Researcher: The target is a Rieske domain-containing protein from Mortierellaceae.

Target sequence: MIKVIEIPQPGRYPPQKRIAVSFFHNKWYAFINICPHQGSALSRGTMTDIEDMGIVWGAGVTCSLHSWTFDVSSGQSDSTRFVIDTHDVKEIDGHVFVSEKPKNGHIAGPRRDFGGREMN

Starting nanobody sequence: DVQLVESGGGLVQPGGSLRLSCAASGRTSSISLTGWFRQAPGKEREFVVAITRGGYTLDAVSLEGRFTISRDNAKNTVYLQINSLRPEDTAVYYCASALKPIFIIPDYEGAYDYWGQGTLVTVSS

Modeller: Every binding outcome here is computed from the interface of a predicted structure, and nothing is measured.

Researcher: The first candidate changes the binder's S to L at position 32, F to G at 103 and D to R at 107. What happens?

Modeller: It is predicted to diminish binding sharply, so the starting design stays the parent. In the parent's CDR3 loop, F103 rests against target I5, V21 and V96, while D107 hydrogen-bonds to the backbone of target E100 and K101. Binder S32 only grazes target H95. The candidate has no reliable placement. Losing the ring or the hydrogen bonds could explain that, but the effects cannot be separated.

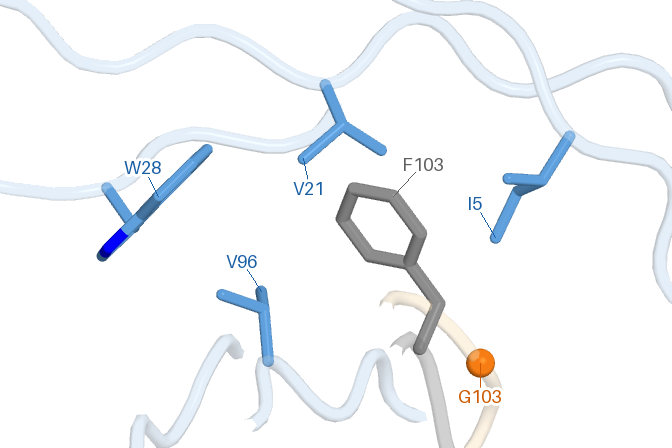
F to G at binder position 103, with the old side chain gray, the new residue orange, and target I5, V21, W28 and V96 blue. Only one of the repeated predictions is pictured each time, with dashes for its possible hydrogen bonds; the discussion ignores those that don't recur across predictions.

Researcher: What about K to S at binder position 100?

Modeller: Predicted binding is essentially unchanged, and the parent is retained. Lysine and serine both just brush target H95, which suggests that neither contributes much. Elsewhere, binder S32 and F103 gain contact with target H95 and W28 respectively, while binder I105 loses target V98.

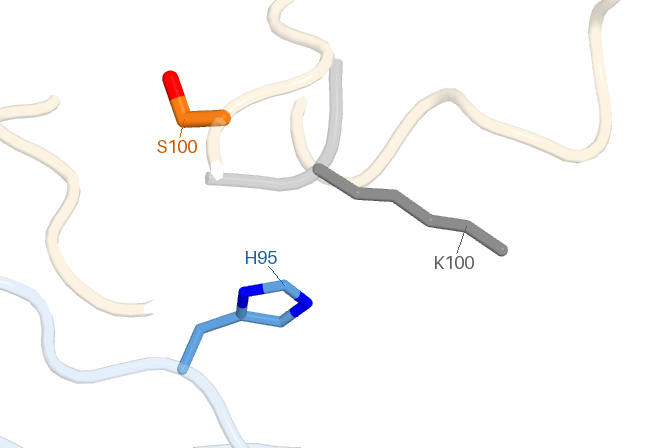
K to S at binder position 100, with target H95.

Researcher: And I to P at binder position 102?

Modeller: That is predicted to diminish binding greatly and is dropped. The backbone of binder I102 hydrogen-bonds to the backbone of V96 in a target strand. Proline lacks an amide hydrogen and restricts the chain's shape, so it may disrupt this pairing, though there is no dependable complex to inspect.

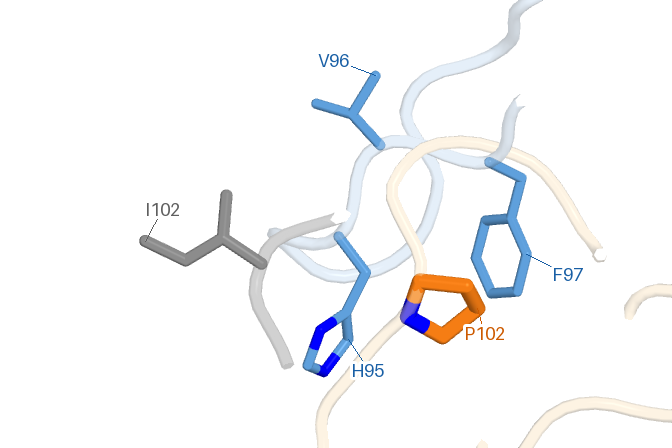
I to P at binder position 102, overlaid on the parent's pose, with target H95, V96 and F97.

Researcher: Suppose the binder takes A to I at position 98, K to E at 100 and I to G at 102.

Modeller: Together they are predicted to boost binding, and this candidate becomes the parent. Binder position 98 has no stable contact before or after, position 100 loses its light touch on target H95, and G102 merely skims target V96 where I102 had a backbone hydrogen bond. Binder D107 gains a hydrogen bond to target S99, but binder P101 loses its bond to target H95, and binder I105 loses target V98. These contacts do not readily explain the gain, and no single substitution can take the credit.

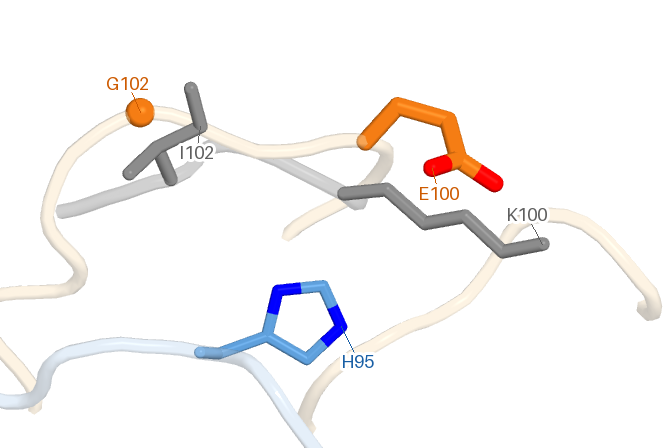
I to G at binder position 102 and K to E at 100, with target H95.

Researcher: On that parent, what do L to I at position 33, T to L at 52 and P to N at 106 do?

Modeller: They are predicted to diminish binding severely, and none is kept. Binder L33, T52 and P106, from different loops, all lie against target F97. The candidate cannot be placed with confidence, perhaps because the new shapes and the polar asparagine fit poorly around that ring.

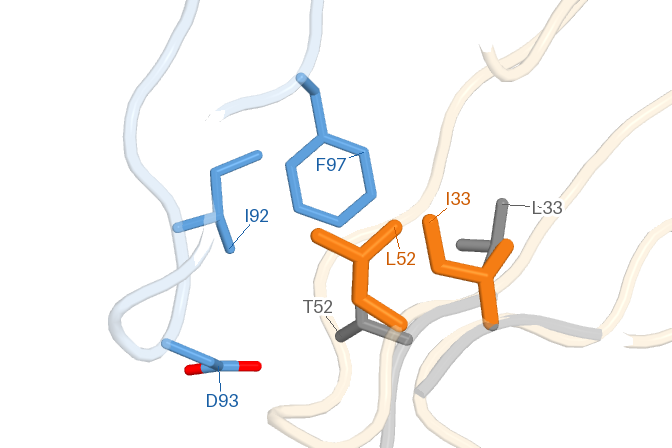
T to L at binder position 52 and L to I at 33, overlaid on the parent's pose, with target I92, D93 and F97.

Researcher: How does I to N at binder position 105 fare?

Modeller: This substitution alone is predicted to diminish binding steeply, so isoleucine stays. In the parent it nestles against target I5, I7 and E100, whereas asparagine yields no trustworthy arrangement. A polar amide is probably a poor partner for the target's isoleucines, which cannot replace the hydrogen bonds it makes with water.

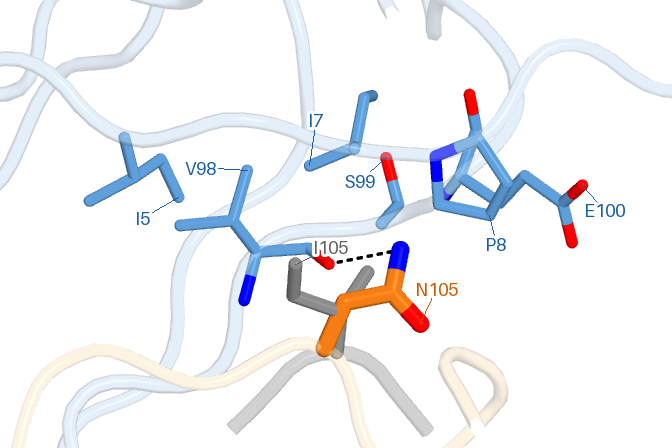
I to N at binder position 105, with target I5, I7, P8, V98, S99 and E100.

Researcher: What of the binder with T to G at position 52, Y to G at 56 and Y to R at 108?

Modeller: The combination is predicted to diminish binding markedly and is set aside. Binder T52 meets target F97, and binder Y56 leans on target I92 and hydrogen-bonds to target K90. Binder Y108 contacts I7 and bonds to the P8 backbone of the target. No convincing complex remains. The glycines remove packing surface and arginine replaces a ring with a flexible charge, any of which might contribute.

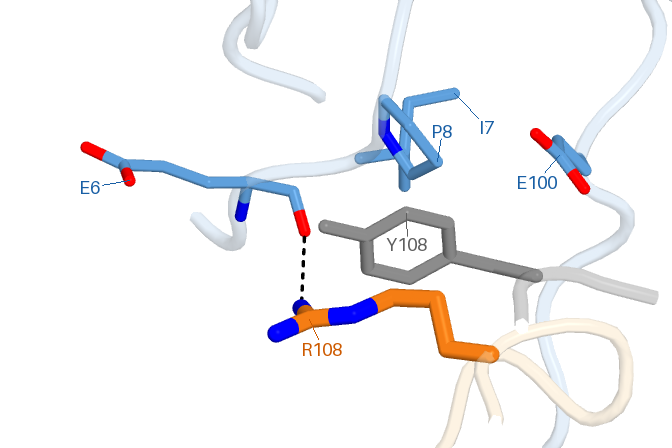
Y to R at binder position 108, with target E6, I7, P8 and E100.

Researcher: And T to I at binder position 57, F to W at 103 and A to E at 111?

Modeller: These are predicted to diminish binding heavily, leaving the parent in place. Binder T57 and A111 make no persistent contact, while F103 sits among target K3, I5, V21, W28 and V96. Tryptophan may be too bulky for that site, but the candidate's placement is uncertain and the other substitutions could act indirectly.

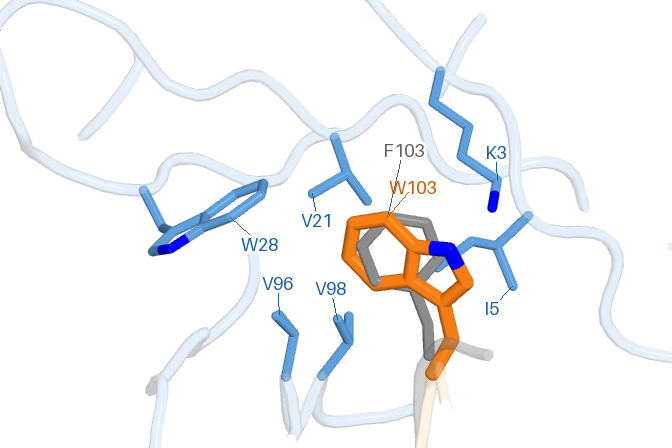
F to W at binder position 103, with target K3, I5, V21, W28, V96 and V98.

Researcher: What follows from P to G at binder position 101?

Modeller: It is predicted to boost binding, and G101 is carried into the new parent. Both residues only graze target H95, so the contacts offer no explanation. One possibility is that exchanging rigid proline for flexible glycine lets the neighbouring CDR3 residues settle with less strain.

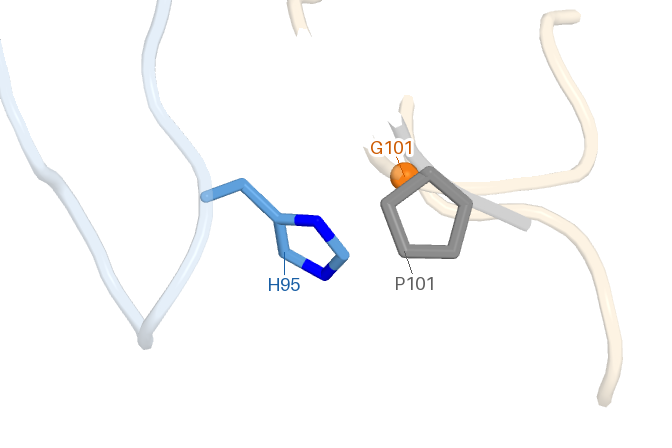
P to G at binder position 101, with target H95.

Researcher: How about D to Y at binder position 107?

Modeller: Tyrosine is predicted to diminish binding greatly, so aspartate remains. Binder D107 hydrogen-bonds to target S99 and to the backbone of target E100 and K101, despite lying near the negative charge of that glutamate. Tyrosine removes the like-charge pairing but gives no reliable complex. The small carboxylate's hydrogen bonds probably outweigh any repulsion, and a large ring may not fit.

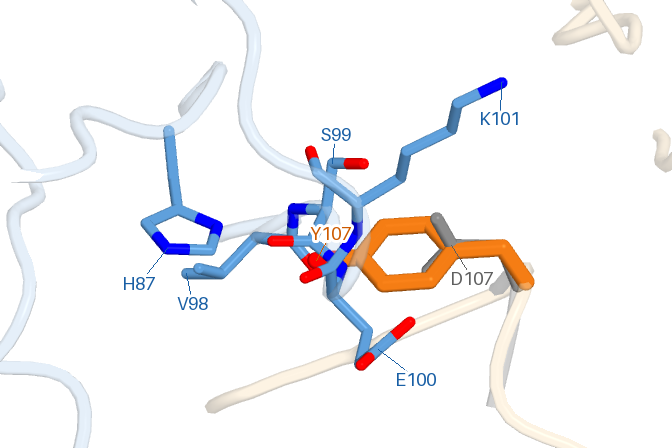
D to Y at binder position 107, overlaid on the parent's pose, with target H87, V98, S99, E100 and K101.

Researcher: Take G to L at binder position 54, G to D at 102 and F to Q at 103. What is the result?

Modeller: The set is predicted to diminish binding drastically and is not adopted. Binder G54 and G102 lightly touch target D93 and V96 respectively, while binder F103 contacts target K3, I5, V21 and V96. The new contacts cannot be read with confidence. Glutamine likely suits that mostly nonpolar patch poorly, though replacing the glycines could also crowd or stiffen the loops.

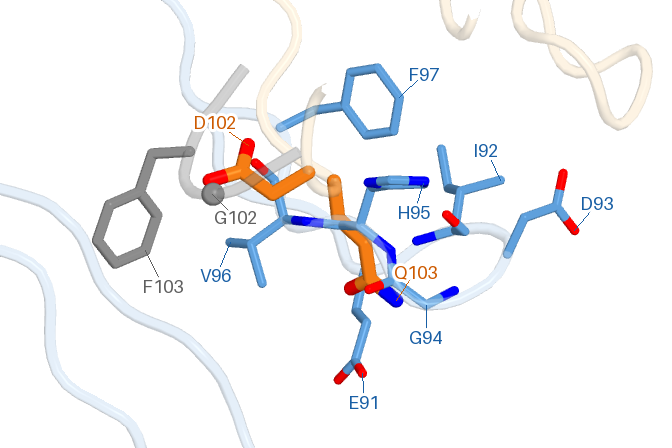
F to Q at binder position 103 and G to D at 102, overlaid on the parent's pose, with target E91 through F97.

Researcher: What does L to R at binder position 33 do?

Modeller: It is predicted to diminish binding sharply, and leucine is retained. In this parent, L33 in CDR1 only skims target F97, so lost contact hardly accounts for so large an effect. Arginine leaves the placement unresolved, possibly because a long, charged side chain is hard to accommodate beside that ring.

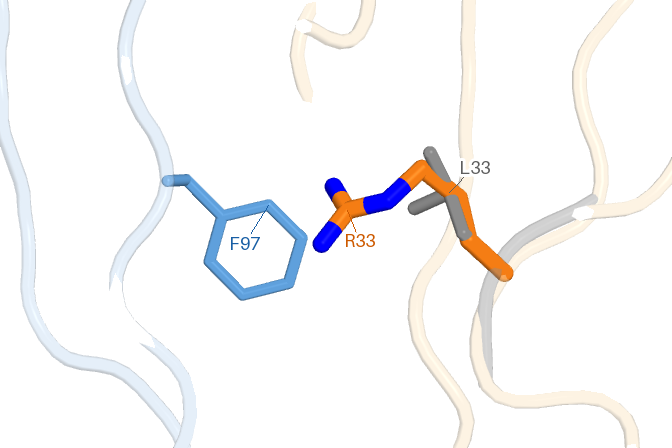
L to R at binder position 33, overlaid on the parent's pose, with target F97.

Researcher: And Y to S at binder position 108?

Modeller: Serine is predicted to diminish binding, so the parent keeps tyrosine. Binder Y108 lies against target I7 and hydrogen-bonds to the backbone of target P8, whereas serine contacts and hydrogen-bonds to target E100. Also lost are the bond from binder Y56 to target K90 and the salt bridge from binder E109 to target R12, although binder I105 regains target V98. The new contacts apparently do not repay those losses.

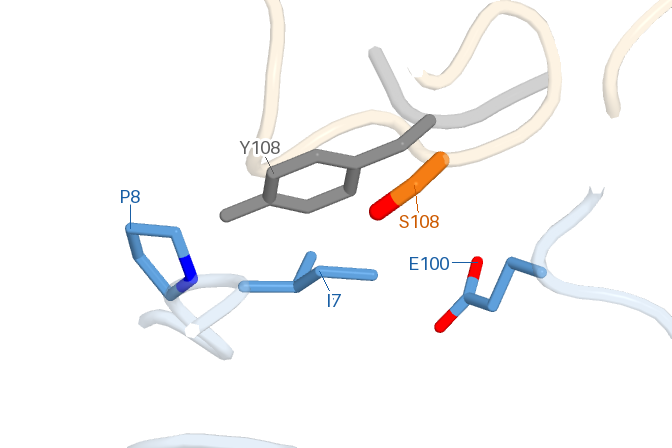
Y to S at binder position 108, with target I7, P8 and E100.

Researcher: What happens with G to A at binder position 54, F to N at 103 and I to D at 105?

Modeller: This candidate is predicted to diminish binding severely, and the parent stands. Binder G54 just brushes target D93, but binder F103 and I105 between them cover target I5, I7, V21 and V96. No credible arrangement emerges. Polar or charged groups probably mismatch this hydrophobic surface, consistent with the earlier asparagine at binder position 105.

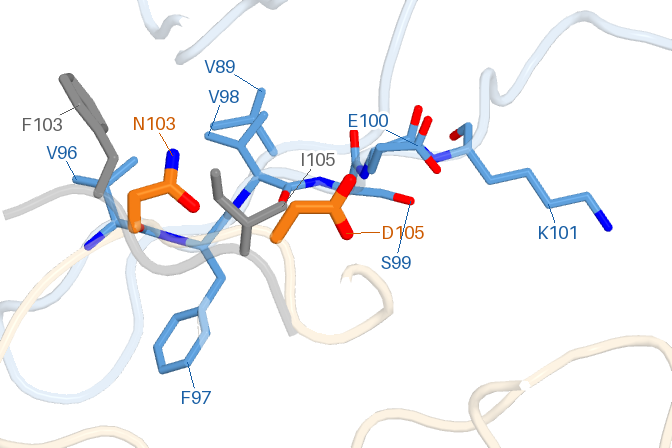
F to N at binder position 103 and I to D at 105, overlaid on the parent's pose, with target V89 and V96 through K101.

Researcher: And L to W at binder position 58, F to A at 103 and E to W at 109?

Modeller: They are predicted to diminish binding greatly and are not carried forward. Binder W58 keeps leucine's contact with target F97 and also reaches target D88 and S99. However, binder A103 retains only target I5 from the phenylalanine's site, binder W109 gives up the salt bridge to target R12, and binder D107 loses its hydrogen bond to target S99. The wider contact at position 58 seems unable to compensate, and may not itself be helpful.

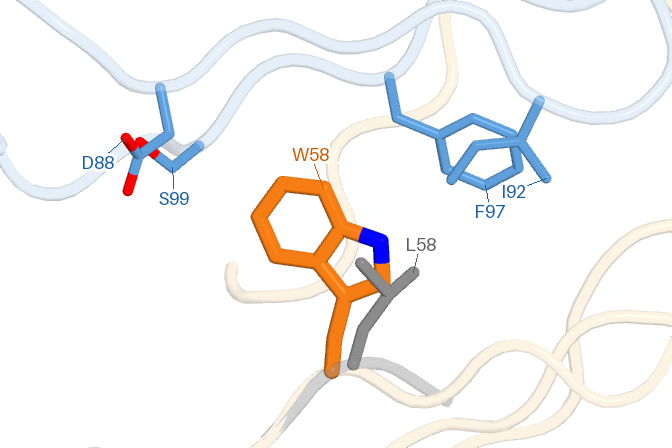
L to W at binder position 58, with target D88, I92, F97 and S99.

Researcher: Which design is best overall?

Modeller: The one carrying A to I at position 98, K to E at 100, P to G at 101 and I to G at 102. Together these are predicted to boost binding greatly over the start, with moderate confidence in the modelled interface.

Its sequence: DVQLVESGGGLVQPGGSLRLSCAASGRTSSISLTGWFRQAPGKEREFVVAITRGGYTLDAVSLEGRFTISRDNAKNTVYLQINSLRPEDTAVYYCASILEGGFIIPDYEGAYDYWGQGTLVTVSS

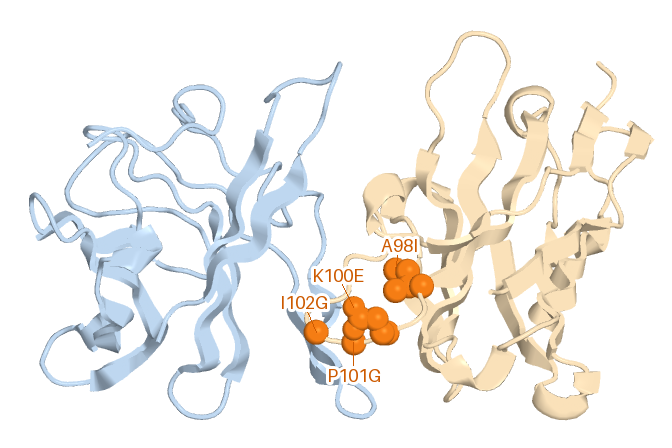
The whole final complex, with the target pale blue, the binder pale orange and the side chains that differ from the start as orange spheres.

Researcher: So what does this target want from a binder?

Modeller: The predictions favor a CDR3 that pairs with a target strand, through backbone hydrogen bonds from binder I104 to target V96 and V98. On either side, hydrophobic binder F103 and I105 cover the patch around target I5. Small, acidic binder D107 bonds to the target loop from S99 to K101, and aromatic binder Y108 meets target I7 and P8. Single substitutions support the choices at 105, 107 and 108, while the case for F103 rests on its contacts and on combined changes.

Around this core, the favored design keeps binder T52, L58 and P106 against target F97, binder Y56 at target K90 and I92, and acidic binder E44 and E109 paired with target R12. The predicted gains come from binder positions 98 to 102, which make little contact, and only glycine at 101 is shown to help individually. The predictions argue against proline at binder position 102, arginine at 33, polar residues at 105, tyrosine at 107, serine at 108 and, less certainly, any of the tried replacements for F103.